# Changing a minibinder against a Phascolarctobacterium GGDEF domain

A tryptophan on a loop marks one end of the site, and from there a helix and an exposed strand edge run toward a phenylalanine at the other. The target was a GGDEF domain-containing protein from Phascolarctobacterium, and the binder a 71-residue miniprotein. All structures and binding effects described here were computed, not measured.

Target sequence: MELSADIQREIQQQFKNSYAQLLADITRIYEQGAMRDALTGLYNKQAFERDSTTNHFGFVGILFADINALKYTNDHFGHSAGDKLIKDFAAKLKETFISPIYNCYHISGDEFIVAGFDIRIHEFLGRVLSFHKSLWNKDNPPLAALGYSACVFSDIAEITEYAEKAMYEDKQKFYDNFPQMRRQ

Starting binder: MTRRTFDSIDDAVAAVRDDVDAALDELERERRKHPDERVELIIEMPISPEPDGGSIVVDISIRIRRRRRRR

Here is the predicted structure of the unmutated complex.
Amino acid sequence: MELSADIQREIQQQFKNSYAQLLADITRIYEQGAMRDALTGLYNKQAFERDSTTNHFGFVGILFADINALKYTNDHFGHSAGDKLIKDFAAKLKETFISPIYNCYHISGDEFIVAGFDIRIHEFLGRVLSFHKSLWNKDNPPLAALGYSACVFSDIAEITEYAEKAMYEDKQKFYDNFPQMRRQ
Amino acid sequence: MTRRTFDSIDDAVAAVRDDVDAALDELERERRKHPDERVELIIEMPISPEPDGGSIVVDISIRIRRRRRRR
């Protein structure tokens, strides 16, 4: 009876510890899945909203991207081709903007964000400019239009809108150089 | 915004870094003057390569803005 009482107390404590750990593991797994885009494996829009509301005290850089001609690809080559284009661009982002320095997000259909939180300005600028230049060559249309912005101590949602505006200017440059790809 | 053209990524980055470093110094001065305010630095960078592949256009705007602290 003495041994039984001491053993029962020990078992109950182990159960509580294991149950608490299981709940923490389930919560972590659910949160990881809820923050990932199923098609690309990138972070999703919800993850960007979470990360944007976190306090950041250093330099924050934002790249906004929109895949050129995704609707054209879907319409002429089917949704599997469009999904492949999305996956290929996502892979290109991950190769260029390496975790944990950068987070890459698939926001919606053809829209992506790359964020550098608390990074150095010259690292951000060098990387985004190199990536942007790599998309423009004589033989092929650039895969995406890009826009950038940055801040210190500012509203990340606001500077994301600035990056999106700059991306639309880059998209107009795309259509000026490849007018055959315009969709009215 | 001031539109500038560079022949290399390194030259473009160096020019923008100099502008940003000066703005960061000013940001720190403004934060010391106004400790009860949120002092922000905002950079808009419609930076793009030219389609010819030879140059990079930088059209950058750097602003320091003061706002009342939230909450």
């Amino acid at each position: 009876m003495e041994l039984s009482a001491d053993i029962q107390r020990e078992i109950q404590q182990q159960f509580k510890n294991s149950y608490a750990q299981l709940l923490a593991d389930i919560t972590r797994i659910y949160e990881q899945g809820a923050m990932r885009d199923a098609l690309t494996g990138l972070y999703n829009k919800q993850a960007f909203e979470r990360d944007s509301t976190t306090n950041h005290f250093g330099f924050v850089g934002i790249l906004f991207a929109d895949i050129n001609a995704l609707k054209y690809t879907n319409d002429h080559f089917g949704h599997s081709a469009g999904d492949k284009l999305i996956k290929d661009f996502a892979a290109k982002l991950k190769e260029t903007f390496i975790s944990p320095i950068y987070n890459c997000y698939h926001i919606s259909g053809d829209e992506f964000i790359v964020a550098g939180f608390d990074i150095r300005i010259h690292e951000f600028l060098g990387r985004v400019l190199s990536f942007h230049k790599s998309l423009w060559n004589k033989d092929n249309p650039p895969l995406a239009a890009l826009g950038y912005s940055a801040c210190v101590f500012s509203d990340i949602a606001e500077i994301t809108e600035y990056a999106e505006k700059a991306m639309y200017e880059d998209k107009q440059k795309f259509y000026d150089n490849f007018p055959q790809m315009r969709r009215q | 915004m001031t539109r500038r053209t560079f022949d290399s990524i390194d030259d473009a980055v160096a020019a923008v870094r100099d502008d940003v470093d000066a703005a960061l110094d000013e940001l720190e001065r403004e934060r010391r003057k106004h400790p009860d305010e949120r002092v922000e630095l905002i950079i808009e960078m419609p930076i793009s390569p030219e389609p010819d592949g030879g140059s990079i256009v930088v059209d950058i705007s750097i602003r320091i803005r003061r706002r009342r602290r939230r909450r």

At the outset, the binder's second strand paired with target Tyr148, Ala150 and Val152, while its helix lay against target Ile121, Leu125 and Leu129. Each round changed the parent sequence, meaning the best design up to that point.

## Round 1: E44F+I47V

For E44F+I47V, predicted binding was steady, and the parent sequence stayed. On the binder's pairing strand, Phe44 kept the glutamate's contact with target Tyr162 and added Ala166. Val47 lost a backbone hydrogen bond to target His132 but still reached Leu129 and Tyr148, so the smaller hydrophobic side chain apparently sufficed.

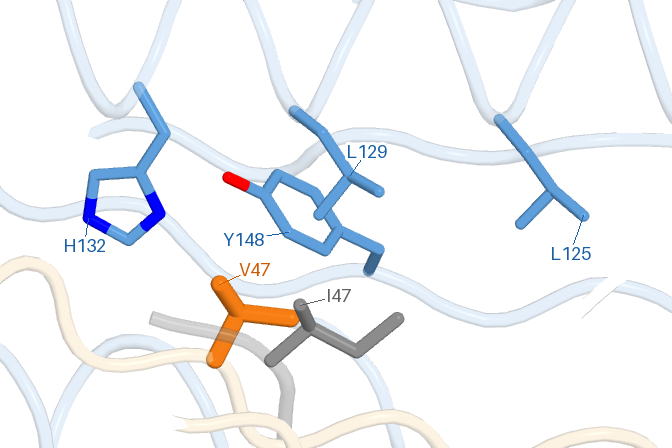
I47V near target Leu129, His132 and Tyr148, with the old side chain gray, the new one orange and target residues blue. Dashes in these pictures mark polar contacts in a single prediction; the text goes by what most predictions agree on, which may be fewer bonds.

## Round 2: R31K+E40H

R31K+E40H was a predicted setback and was dropped. Arg31, on the binder helix, had rested against target Phe153, which the shorter lysine only grazed. Binder His40 still touched target Phe153 and Ser154 but lacked the glutamate's hydrogen bond to the serine. Either loss could have been responsible.

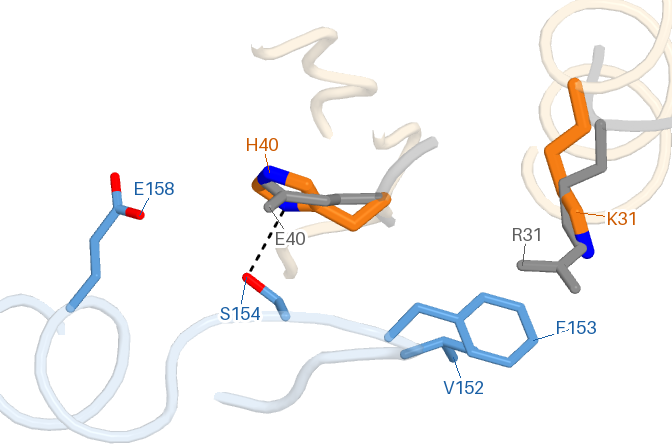
R31K and E40H beside target Phe153 and Ser154.

## Round 3: V13F+P46Q

The V13F+P46Q variant was predicted to gain affinity and became the parent sequence. Binder Val13 had touched target His122 and Leu125; the phenylalanine lay across Leu125 and Leu129, a greasy surface suited to a large ring. Binder Pro46 had made little contact, whereas Gln46 hydrogen-bonded to the backbone of target Asp170. The pose also shifted, bringing binder Asp10 into a salt bridge with target Lys133, so neither change could take sole credit.

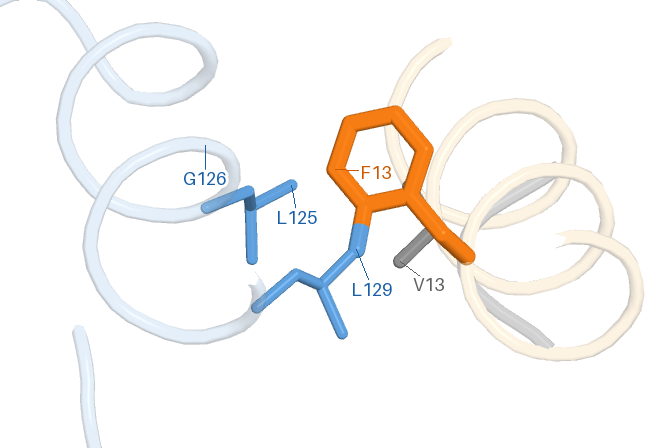
V13F near target Leu125, Gly126 and Leu129, with the old binder laid onto the new pose.

## Round 4: R31E+R65E

After R31E+R65E, the modelled binder held the target more loosely than the parent sequence, which was retained. Binder Glu31 scarcely reached target Phe153. On the binder's third strand, Glu65 gave up the arginine's salt bridge to target Glu158, as one would expect of two acids. Binder Arg67 picked up that partner, evidently without making up the difference.

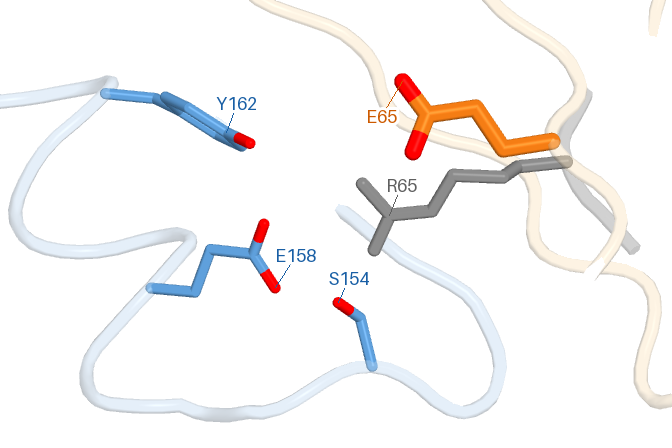
R65E near target Ser154, Glu158 and Tyr162.

## Round 5: E40L+Q46W

For E40L+Q46W, predicted binding was much lower, and the pair was discarded. Binder Leu40 left target Phe153 and Ser154 for Cys151, Asp155 and Glu158. Binder Trp46 traded the glutamine's hydrogen bond for packing against target Glu169, Asp170 and Lys173. Both changes put hydrophobic bulk among charges, probably a poor match, and the pose shifted, parting binder Val16 from target Leu125.

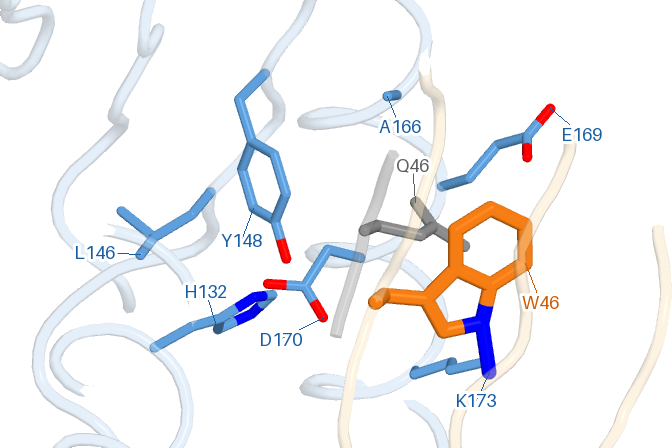
Q46W beside target Glu169, Asp170 and Lys173.

## Round 6: I9H+L24I

I9H+L24I was a predicted improvement and was carried forward. On the binder helix, His9 kept the isoleucine's contacts with target Leu129, His132 and Lys133, reached Trp136, and hydrogen-bonded to His132 and the Lys133 backbone. An imidazole can both pack and hydrogen-bond, which seemed to suit this partly polar corner.

Binder Ile24 touched target Phe59 as the leucine had, and binder Leu41 now joined it, while the Asp10 salt bridge disappeared. The histidine looked the likelier contributor, but it was never tested alone.

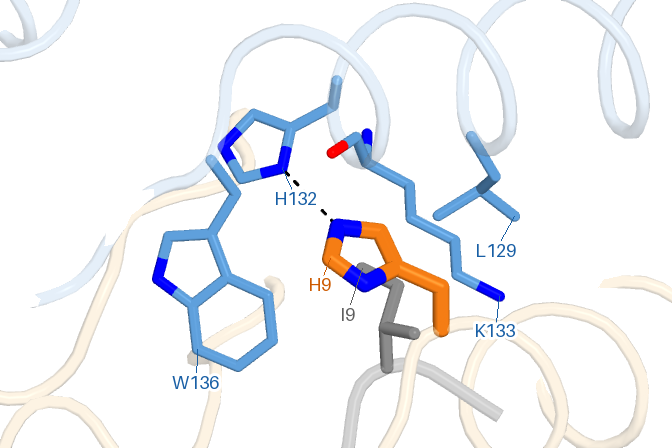
I9H among target Leu129, His132, Lys133 and Trp136.

## Round 7: L41A+S55H

The L41A+S55H variant was predicted to lose a great deal of affinity and was set aside. Binder Ala41 preserved the backbone pairing with target Val152 but could not reach Phe59. In the binder loop, His55 brushed target Trp136 as lightly as the serine had, which pointed to the missing leucine as the main cost.

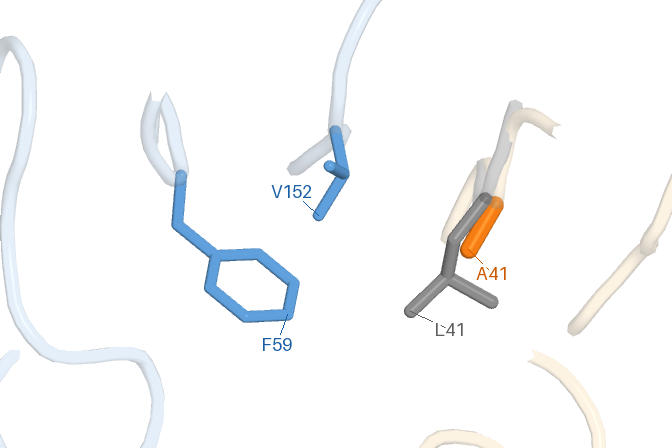
L41A near target Phe59 and Val152.

## Round 8: L41V+I42T

After L41V+I42T, the computed hold on the target was far looser, so the parent sequence stood. Binder Val41 paired with and touched target Val152, yet also fell short of Phe59. Binder Thr42 exchanged the isoleucine's packing on target Tyr162 for a hydrogen bond to Ser154. That bond apparently could not offset two lost aromatic contacts.

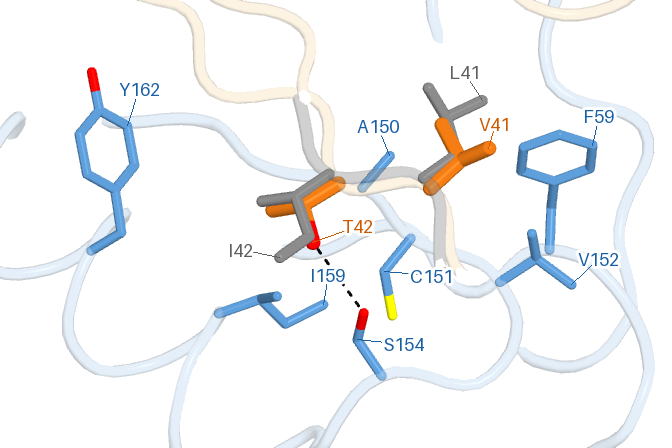
L41V and I42T with target Phe59, Val152, Ser154 and Tyr162.

## Round 9: F13L+I47M

For F13L+I47M, predicted binding was about level, and neither change was adopted. Binder Leu13 covered target Leu125, Gly126 and Leu129 as the phenylalanine had, suggesting that a ring was optional. Binder Met47 retained target Leu129, His132 and Tyr148. As in round 1, the backbone hydrogen bond to His132 went without an evident net cost.

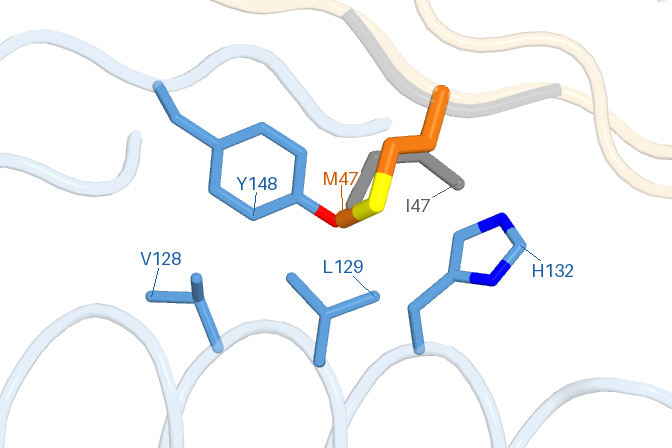
I47M beside target Leu129, His132 and Tyr148.

## Round 10: L27W+R69K

L27W+R69K was neutral in the prediction and was not kept. On the binder helix, Leu27 had hardly touched target Val152, while Trp27 lay against both Val152 and Phe153. Binder Arg31 lost Phe153 at the same time, so one contact may simply have replaced another. Neither arginine nor lysine at binder position 69 engaged the target consistently.

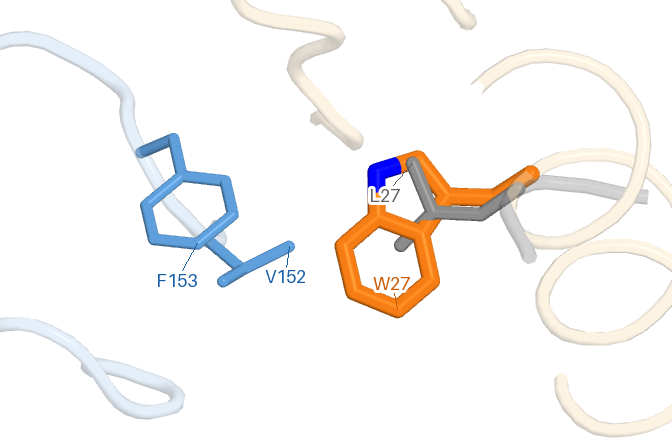
L27W beside target Val152 and Phe153.

## Round 11: M45L+S55V

The M45L+S55V variant was expected to lose affinity and went no further. Like the methionine, binder Leu45 paired with and packed against target Tyr148. Binder Val55 lost only the serine's faint touch on target Trp136. The contacts did not explain the decline.

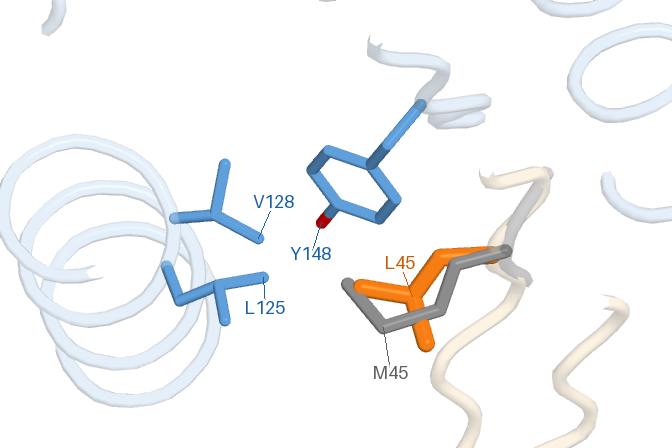
M45L near target Leu125, Val128 and Tyr148.

## Round 12: R3E+I42A

After R3E+I42A, the binder was predicted to hold on more loosely, and the parent sequence remained. Binder Arg3 had sat near the like charge of target Lys173, but Glu3 found no lasting partner. Binder Ala42 lost target Tyr162, which binder Arg63 then contacted. As with threonine, removing the isoleucine's hydrophobic bulk was a plausible cause.

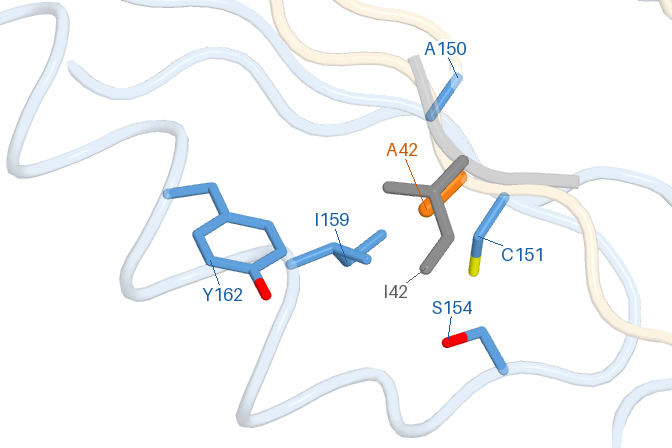
I42A near target Ala150, Cys151, Ile159 and Tyr162.

## Round 13: R31P+R38L

For R31P+R38L, computed binding was lower, and both were dropped. Binder Pro31 lost target Phe153 and may also have strained the helix. Binder Leu38 still touched Phe153 but could not reproduce the arginine's hydrogen bond to its backbone. At the far end, binder Pro49 came away from target Trp136.

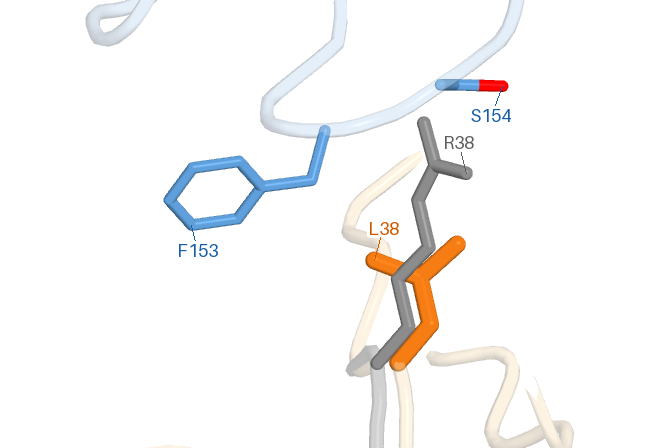
R38L beside target Phe153 and Ser154.

## Round 14: D21K+I47A

D21K+I47A was a large predicted setback and was rejected. On the binder helix, Lys21 lost the aspartate's hydrogen bond to target His122. Binder Ala47 made a backbone hydrogen bond to target Tyr148 but no longer packed against it, Leu129 or His132. Valine and methionine had both kept Leu129 and Tyr148, so alanine was probably too small, though the lysine may have shared the blame.

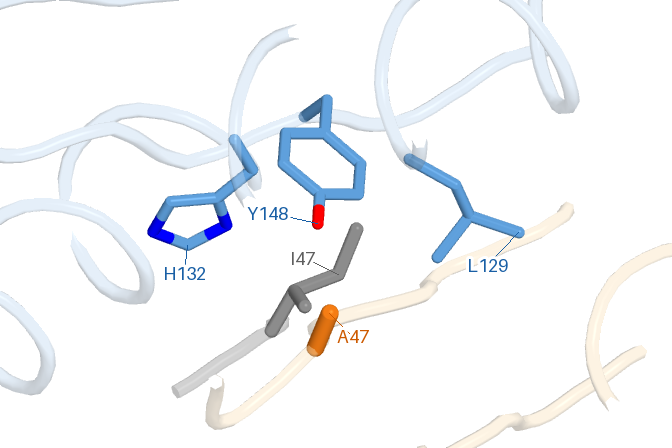
I47A near target Leu129, His132 and Tyr148.

## Round 15: R31E+L41N

The R31E+L41N variant was predicted to lose much affinity and was not taken forward. Binder Glu31 again failed to engage target Phe153. Binder Asn41 lost both target Phe59 and the backbone pairing with Val152, consistent with a polar amide fitting poorly between hydrophobic neighbours.

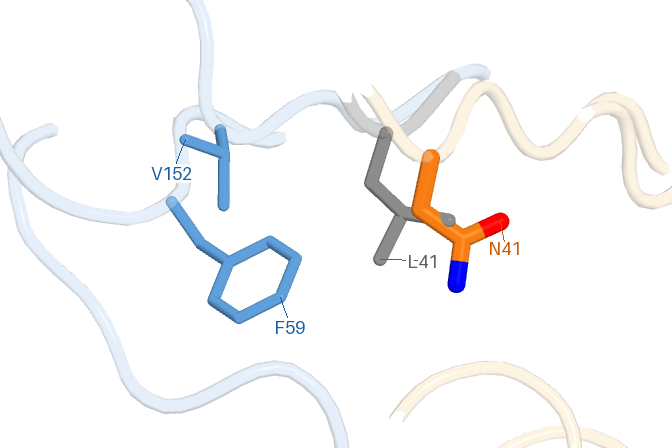
L41N near target Phe59 and Val152.

## Round 16: R17G+G54R

After R17G+G54R, the modelled grip was about as tight as that of the parent sequence, which stayed. On the binder helix, Gly17 replaced the arginine's packing on target His122 with a backbone hydrogen bond, perhaps an even exchange. Binder Arg54, like the glycine before it, only skimmed target Trp136.

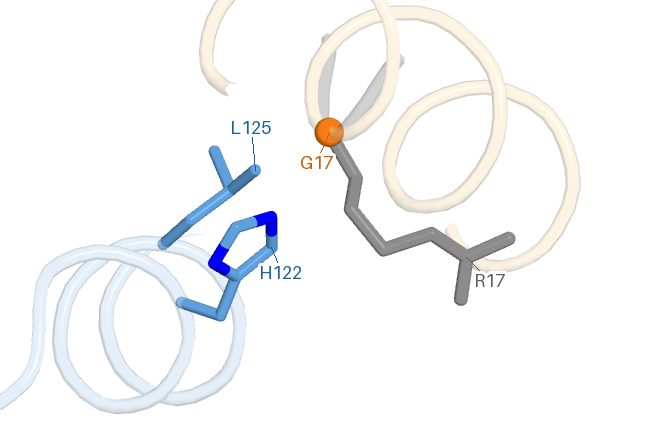
R17G near target His122 and Leu125.

## The final design

The best design came from round 6 and carried I9H+V13F+L24I+P46Q. It was predicted to bind far better than the start, with a confidently modelled interface.

Final binder: MTRRTFDSHDDAFAAVRDDVDAAIDELERERRKHPDERVELIIEMQISPEPDGGSIVVDISIRIRRRRRRR

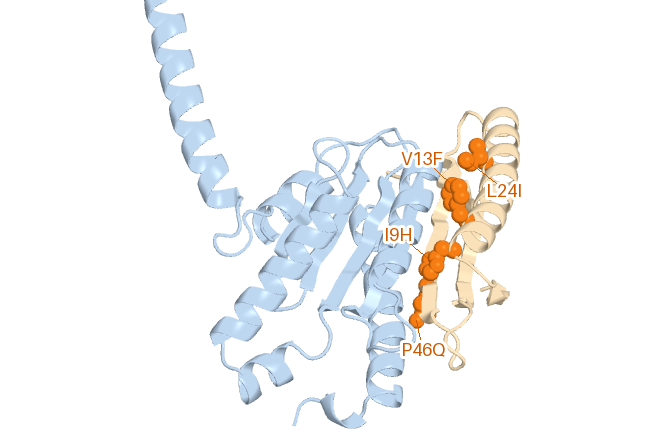
The whole final complex, with the target pale blue, the binder pale orange and the side chains that differ from the start as orange spheres.

## What this target wants

The predictions favored a binder strand paired with target Tyr148, Ala150 and Val152 and lined with substantial hydrophobic side chains. Binder Leu41 reached target Phe59, binder Ile42 covered target Tyr162, and isoleucine, valine or methionine at binder position 47 met target Leu129 and Tyr148. On the binder helix, they favored phenylalanine or leucine at 13, over target Leu125 and Leu129, and histidine at 9, beside target His132 and Trp136. Around the rim, they favored keeping binder Arg31 and Arg38 at target Phe153, binder Glu40 by target Ser154, and binder Arg65 opposite target Glu158.

Since changes came in pairs, these assignments remain inferences. The predictions argued most consistently against shortening binder Leu41 or making it polar. They also disfavored small side chains at binder positions 42 and 47, an acid facing target Glu158, and hydrophobic bulk at binder positions 40 and 46 among the target's charges.